# Tuning a minibinder against a DUF4276 family protein

The target is a DUF4276 family protein.

Target sequence: MGYKALYIWVEGDNDLRFFENILKPLFEKKYNYVQIRKYKEKMKKEKIDNFLEGIKAKGDSYIFVGDINTHPCATAKKQELKRTYKKVDENRIVVVKKEIESWYLAGLDKKSSENLGARYLNDTDNIIKEQFNSMMPRKFDSRMDFMTEILKFFSIDIAKQKNESFKYFIEKYDC

Starting minibinder sequence: NKQLEEDLKALESLLKLYEQAVKKMKEAKEKGEDPEDGFDLFEMFYEPYKHQVKNNPEIVKILEKIYEKAKKILAKLKQ

Predicted structure:
Amino acid sequence: MGYKALYIWVEGDNDLRFFENILKPLFEKKYNYVQIRKYKEKMKKEKIDNFLEGIKAKGDSYIFVGDINTHPCATAKKQELKRTYKKVDENRIVVVKKEIESWYLAGLDKKSSENLGARYLNDTDNIIKEQFNSMMPRKFDSRMDFMTEILKFFSIDIAKQKNESFKYFIEKYDC
Amino acid sequence: NKQLEEDLKALESLLKLYEQAVKKMKEAKEKGEDPEDGFDLFEMFYEPYKHQVKNNPEIVKILEKIYEKAKKILAKLKQ
């Protein structure tokens, strides 16, 4: 099939913004159509399963992204997702460690951190939402404003050095 | 030509999805469930198929008519 589409399924709005701004352009070099969709909010599990079946029946590709949160390991998170979404394929699941906020912060080098008024972090593997909130500079009116500004300075090469799950994603999908 | 043949296959595939969506919407209505679930599946594939055939405006017009028919059916089932 000459026409190739990719569907990236993410948990929520912050994940969607990250993928649309940082990663979707990379995939658009390899796919004719790339769409980011949310799965966790007010959507029935059976509806997600129907979408995944439809994607496979059409011969398209997908990536299913979930945050590890409090699970002890990536395998445990993948097993939870498989129990919840009966049609998801384990080899198409990617786990974010620990939450998407850690991927946002991973892209900031020292200069970008200083420009935003944020503390520079050598490593973001253990950053969670609460730590992200505590780091937000006063000059930003909201968390969304800060996250939007981070995306403007974001460096993929820096993020690969600071977050292992981001590095894994980039290497797995040859981004 | 090869591009037109691929575009017609894409149209045929969307028509099959349309028929499946209409069936699912009507079945959901009968069960007291939300018929929009069947439409949402169709809508997810409508945009990429429309993008795929964008260089054939006659086929695009057909896709747009199919989309409008699906919307009208959904609207009636939600009354």

All structures and binding effects here are computed, not measured, and may be mistaken.

## 1. Variant L41Y

L41, in the binder's second helix, rests against the target's F51. If we swap in L41Y, does the binder hold onto the target any differently?

Yes, it is predicted to hold on better. Y41 keeps the contact with F51 and also reaches N50 and G54 on the same target helix, so the larger ring probably covers surface that leucine leaves open. This variant becomes the best design so far.

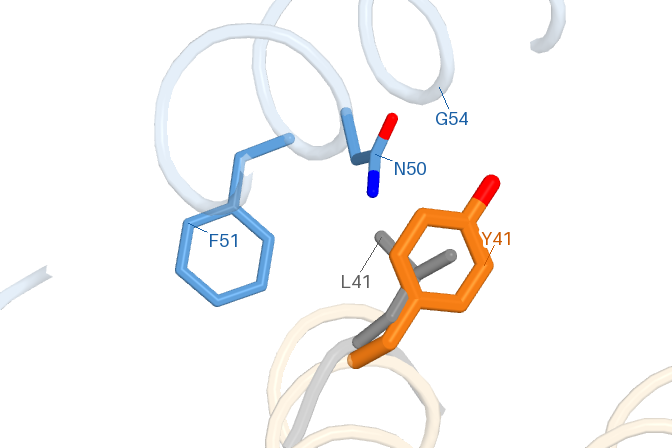
L41Y beside target N50, F51 and G54, with the old side chain in gray, the new one in orange and target residues in blue. Here and below, any dashes link polar atoms that lie close in one sampled model; only those that persist from model to model count as bonds in the text.

## 2. Variant D37L

The binder's D37, in helix 2, forms salt bridges with target K44 and K47. True or false: D37L binds less tightly than the best design so far?

True, predicted binding is far weaker. L37 still touches target K47 but cannot pair with either lysine's charge. Binder Y41 also loses target F51, and binder H51 no longer lies against target Y3, which suggests that the salt bridges help seat the whole helix. D37 stays.

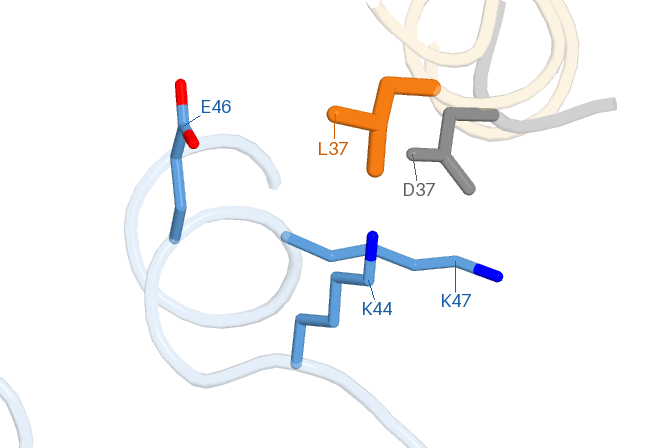
D37L with target K44, E46 and K47.

## 3. Variant D40K/F45S

In binder helix 2, D40 makes a salt bridge with target K47, while F45 lies against target G54, I55 and K58. Does D40K/F45S favour or disfavour binding?

It strongly disfavours predicted binding, and neither replacement is kept. The binder cannot be placed reliably, so there are no new contacts to read. Repulsion from target K47 and the loss of a large nonpolar ring are both plausible causes, and this variant cannot separate them.

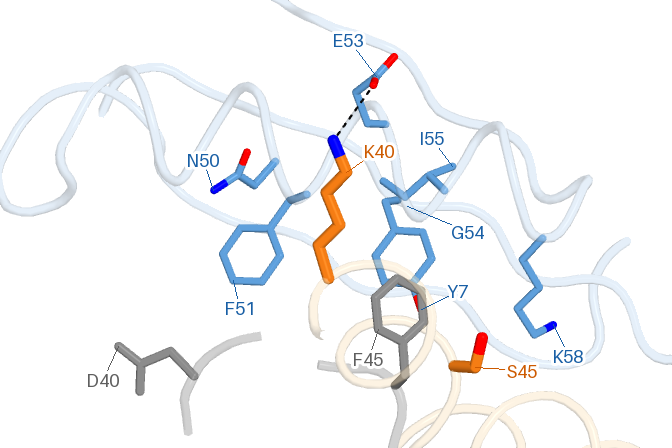
D40K/F45S with target Y7, N50, F51, E53, G54, I55 and K58.

## 4. Variant M44N

M44, in binder helix 2, nestles among Y7, W9 and R37 on the target's strands and F51 and I55 on its helix. Is M44N bad news for binding?

Yes, the computed loss is large. N44 retains only target F51, and the binder's D40 and Y41 lose contacts too. A short, polar amide seems a poor filling for this largely hydrophobic pocket, which flexible methionine can reach across. M44 stays.

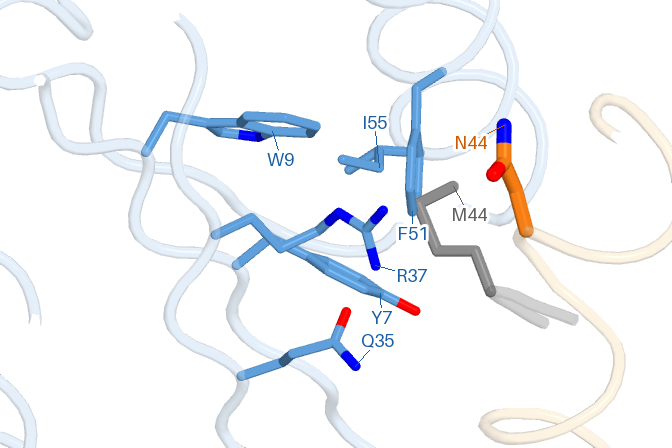
M44N among target Y7, W9, Q35, R37, F51 and I55.

## 5. Variant E47M/P48R

Further along helix 2, the binder's E47 only grazes target Y33 and Q35. Its neighbour P48 touches target Y33 and makes a backbone hydrogen bond to target Y3. Does E47M/P48R undermine what the best design so far does well?

No, it builds on it, with stronger predicted binding. M47 remains at the fringe. R48 gives up the backbone hydrogen bond but lies against target Y3, Y7 and Y33 and forms a salt bridge with target D60.

Arginine's length and charge plausibly suit these tyrosines and the nearby acid, and removing proline may steady the helix, although neither replacement is tested alone. Both join L41Y in the best design so far.

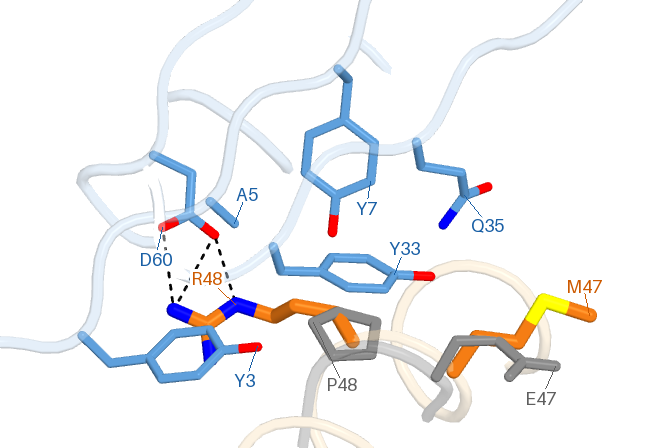
E47M/P48R with target Y3, A5, Y7, Y33, Q35 and D60.

## 6. Variant K23A

K23, in binder helix 1, has no lasting contact with the target. Does K23A weaken or strengthen the association?

It is predicted to do neither. A23 also stays clear of the target, which probably explains why trimming the side chain matters so little. The replacement is not carried forward.

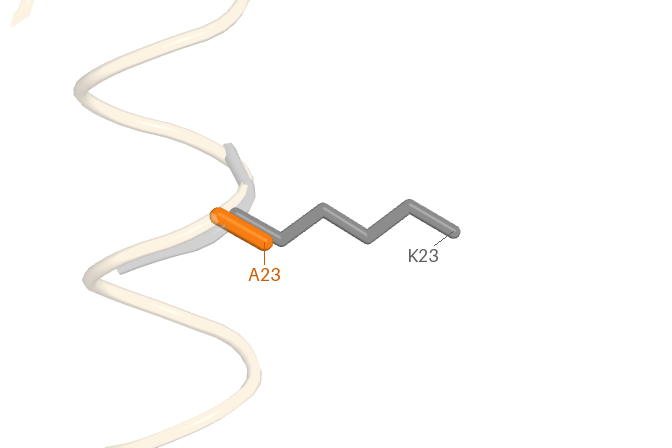
K23A, with no target residue near enough to draw.

## 7. Variant F45E

The ring of the binder's F45 covers G54, I55 and K58 on the target helix. With F45E swapped in, does the binder's hold change?

Yes, its modelled hold loosens. E45 forms a salt bridge with target K58 and a hydrogen bond to target Y7, but leaves G54 and I55 and sits near the target's negatively charged D60. Binder R48 now lies close to the like charge of target K58, and binder Y41 loses target N50.

The new polar contacts apparently cannot repay the lost hydrophobic cover and the added repulsion. F45 stays.

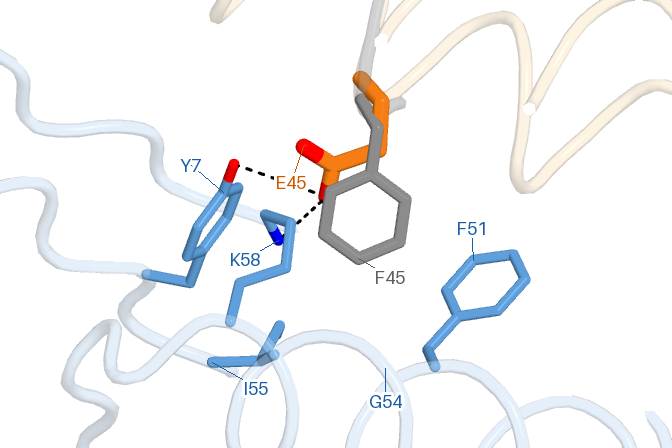
F45E with target Y7, F51, G54, I55 and K58.

## 8. Variant E30A/A75E

Neither E30 in binder helix 1 nor A75 in helix 3 touches the target consistently. True or false: E30A/A75E binds less tightly than the best design so far?

False, predicted binding is roughly equal. Neither new residue engages the target, so the pair seems merely to move a negative charge between sites outside the interface. It is not kept.

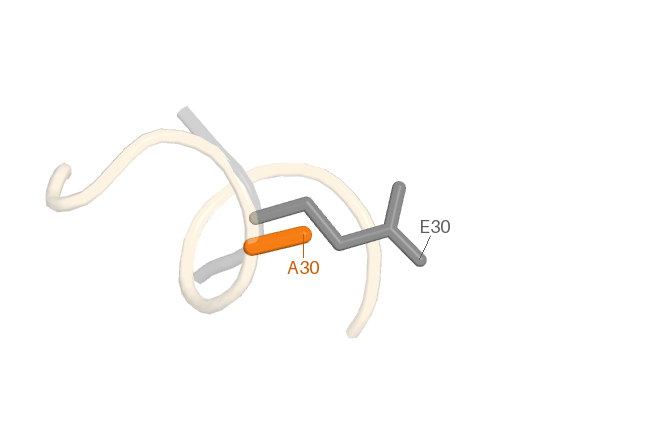
The E30A replacement, with no target residue close enough to show.

## 9. Variant E30A/K65E

Like E30, the binder's K65 in helix 3 makes no regular contact with the target. Does E30A/K65E favour binding or disfavour it?

It does neither in the prediction. A30 and E65 remain off the interface, where changes of charge presumably have little influence on the target. The best design so far is unchanged.

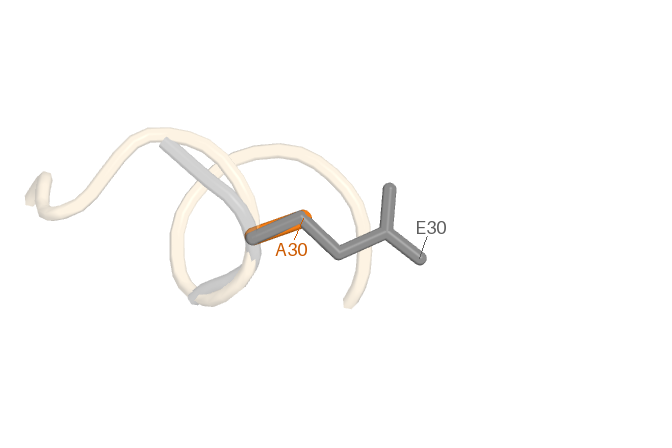
E30A in close-up, too far from the target for any of its residues to appear.

## 10. Variant Y41F/M47D

The binder's Y41 lies over target N50, F51 and G54, while its M47 just brushes target Y33 and Q35. Is Y41F/M47D bad news for binding?

No, the predicted effect is neither good nor bad. F41 meets the same target residues, D47 stays marginal, and binder R48 gains a contact with target A5. This suggests that the ring matters more than the hydroxyl at binder position 41 and that position 47 is tolerant, though opposing effects could cancel. Y41 and M47 stay.

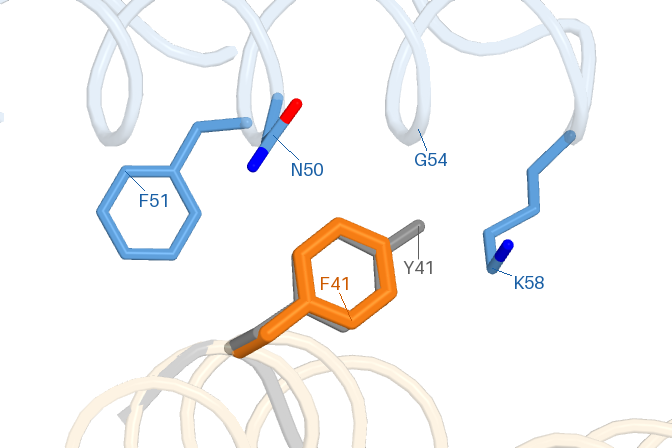
Y41F with target N50, F51, G54 and K58.

## 11. Variant A75E

The binder's A75, in helix 3 and out of steady contact with the target, now changes alone. Does A75E undermine the best design so far?

No, it keeps pace in predicted binding. E75 finds no partner on the target, in line with the neutral result for E30A/A75E. The replacement is set aside.

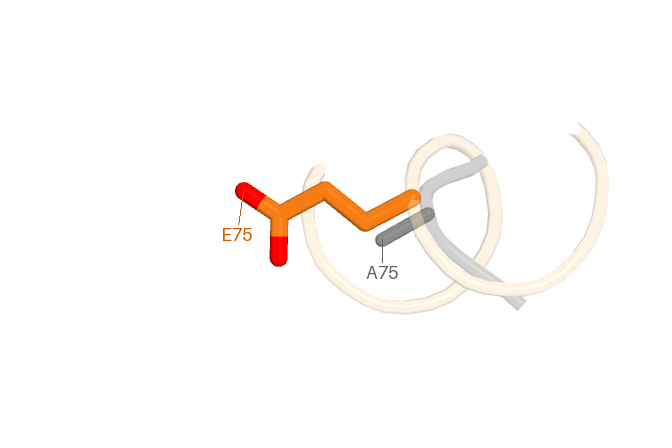
A75E, with no target residue within drawing range.

## 12. Variant K54R

K54 sits in a binder loop and has no persistent target contact. Does K54R weaken or strengthen the association?

Neither, as the computed association is about the same. R54 skims the target's Y3, probably too lightly to add anything, and the positive charge is unchanged. K54 stays.

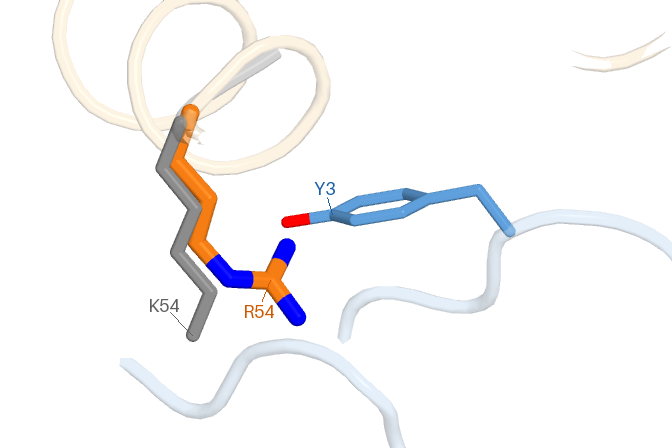
K54R near target Y3.

## 13. Variant I66T

I66 belongs to binder helix 3 and does not engage the target. If we swap in I66T, does the binder hold on any differently?

Not really, the expected hold is much as before. T66 is also outside the interface, and the modelled fold appears to tolerate this smaller, more polar side chain. The replacement is not kept.

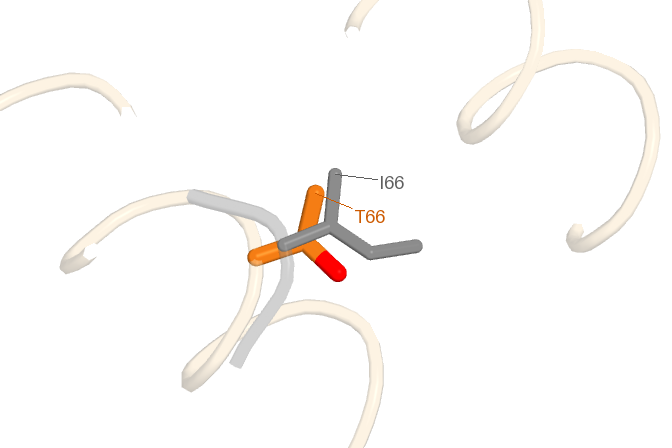
I66T, with no target residue nearby to draw.

## 14. Variant K65E

The binder's K65, which has no stable partner on the target, now has its charge reversed with no other change. True or false: K65E binds less tightly than the best design so far?

False, the two are predicted to bind about equally. E65 makes no lasting contact either. Together with E30A/K65E, this suggests that the target is insensitive to the charge at this spot on helix 3. K65 stays.

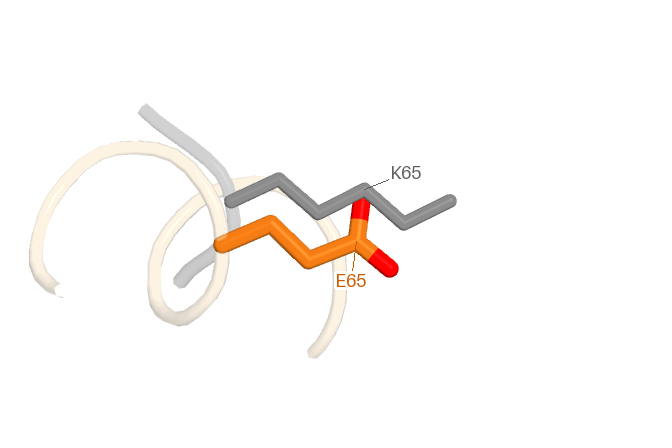
K65E, with no target residue close enough to include.

## 15. Variant L17M/M44L

L17, in binder helix 1, makes glancing contact with target K58. The binder's M44 fills the pocket formed by target Y7, W9, R37, F51 and I55. Does L17M/M44L favour or disfavour binding?

It does neither, as predicted binding stays about level. M17 now leans on target K58, while L44 keeps target Y7, R37 and F51 but loses W9 and I55. Unlike asparagine, leucine may preserve enough hydrophobic contact in the pocket, or M17 may offset a loss there. Neither replacement is carried forward.

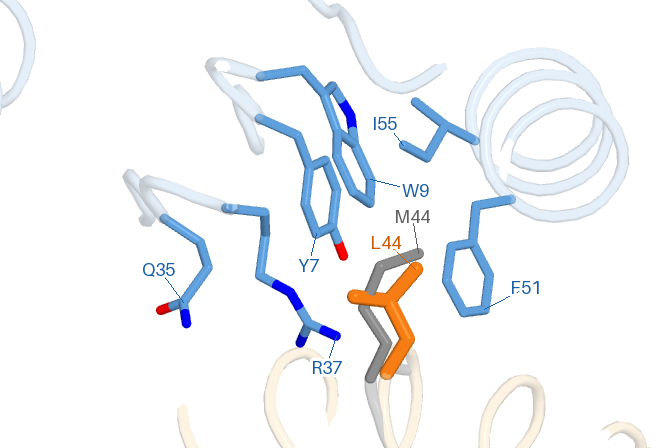
M44L among target Y7, W9, Q35, R37, F51 and I55.

## 16. Variant D40R/Y41E

The binder's D40 pairs with target K47, and its Y41 covers target N50, F51 and G54. Is D40R/Y41E bad news for binding?

Yes, predicted binding is far poorer, and no dependable bound arrangement emerges. Without contacts to inspect, we can only infer that arginine may repel target K47 and that glutamate may suit the surface around target F51 poorly. Their shares in the loss are unknown, and both are dropped.

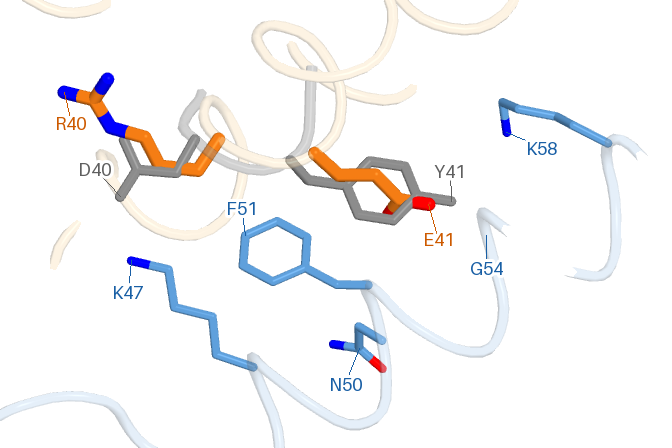
D40R/Y41E laid onto the earlier design's pose, with target K47, N50, F51, G54 and K58.

## 17. Variant D40S/H51M

While binder D40 forms its salt bridge with target K47, H51 further along helix 2 sits against target Y3 and Y33 and hydrogen-bonds to Y3. Does D40S/H51M undermine the best design so far?

Yes, it lowers predicted binding. S40 offers target K47 a hydrogen bond in place of the salt bridge, and M51 keeps target Y33 but loses Y3. Either the missing charge pair or the missing link to Y3 could explain the decline, as could both. D40 and H51 stay.

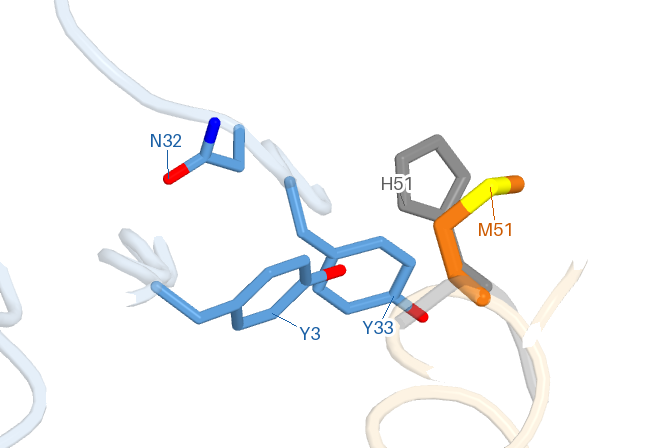
H51M with target Y3, N32 and Y33.

## 18. Variant D37E/D40I

The binder's D37 pairs with target K44 and K47, and its D40 also pairs with K47. Does D37E/D40I weaken or strengthen the association?

It greatly weakens the predicted association, and the binder shifts on the target. E37 keeps a salt bridge with target K47 and touches M43 but loses K44, while I40 meets target R37, M43 and F51. Binder E36 and E43 gain salt bridges with target R37, and binder M47 settles against target Y33. However, binder Y41 loses target G54, and binder M44 loses target W9 and R37.

The two aspartates may together keep the helix aligned with the pocket, and the new contacts do not appear to compensate. Neither replacement can be blamed alone, and neither is kept.

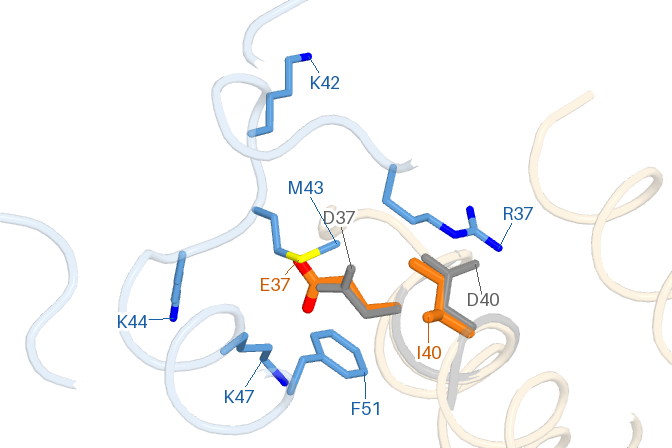
D37E/D40I, with the old binder laid onto the new pose beside target R37, K42, M43, K44, K47 and F51.

## The best design and what the target wants

The best design overall is L41Y/E47M/P48R. It is predicted to bind far better than the starting design, and its interface is modelled with confidence.

Final sequence: NKQLEEDLKALESLLKLYEQAVKKMKEAKEKGEDPEDGFDYFEMFYMRYKHQVKNNPEIVKILEKIYEKAKKILAKLKQ

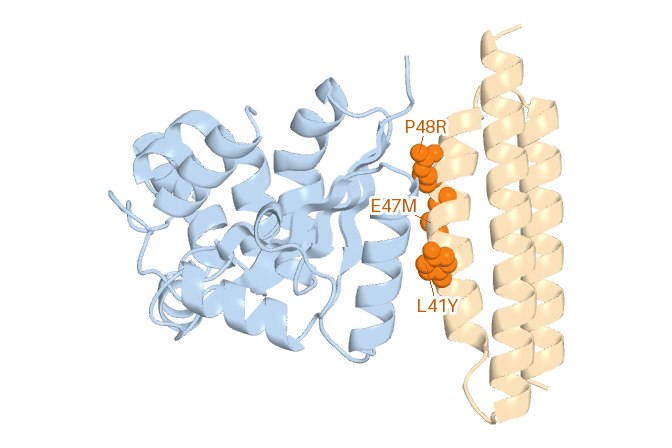
The whole final complex, with the target in pale blue, the binder in pale orange and the L41Y/E47M/P48R side chains as orange spheres.

The predictions favour an interface carried by binder helix 2. At one end they favour aspartates at 37 and 40, facing target K44 and K47. The evidence is more direct for D37, since D40 only ever changes alongside another residue.

In the middle they favour nonpolar bulk: an aromatic ring at binder position 41 over target N50, F51 and G54, methionine or possibly leucine at 44 in the pocket around target Y7 and F51, and phenylalanine at 45 against target G54, I55 and K58.

At the other end, the favoured design has R48 among the target's tyrosines and paired with its D60, and H51 hydrogen-bonded to target Y3. Binder Y49 and Q52 touch target K58 and Y3 respectively, but are never varied. Binder position 47 appears permissive, and the replacements away from the interface bring no predicted gain.

The predictions argue against removing or reversing the negative charges that face target K44 and K47, and against small polar or charged side chains at binder positions 41, 44 and 45, even when one of them offers a new salt bridge.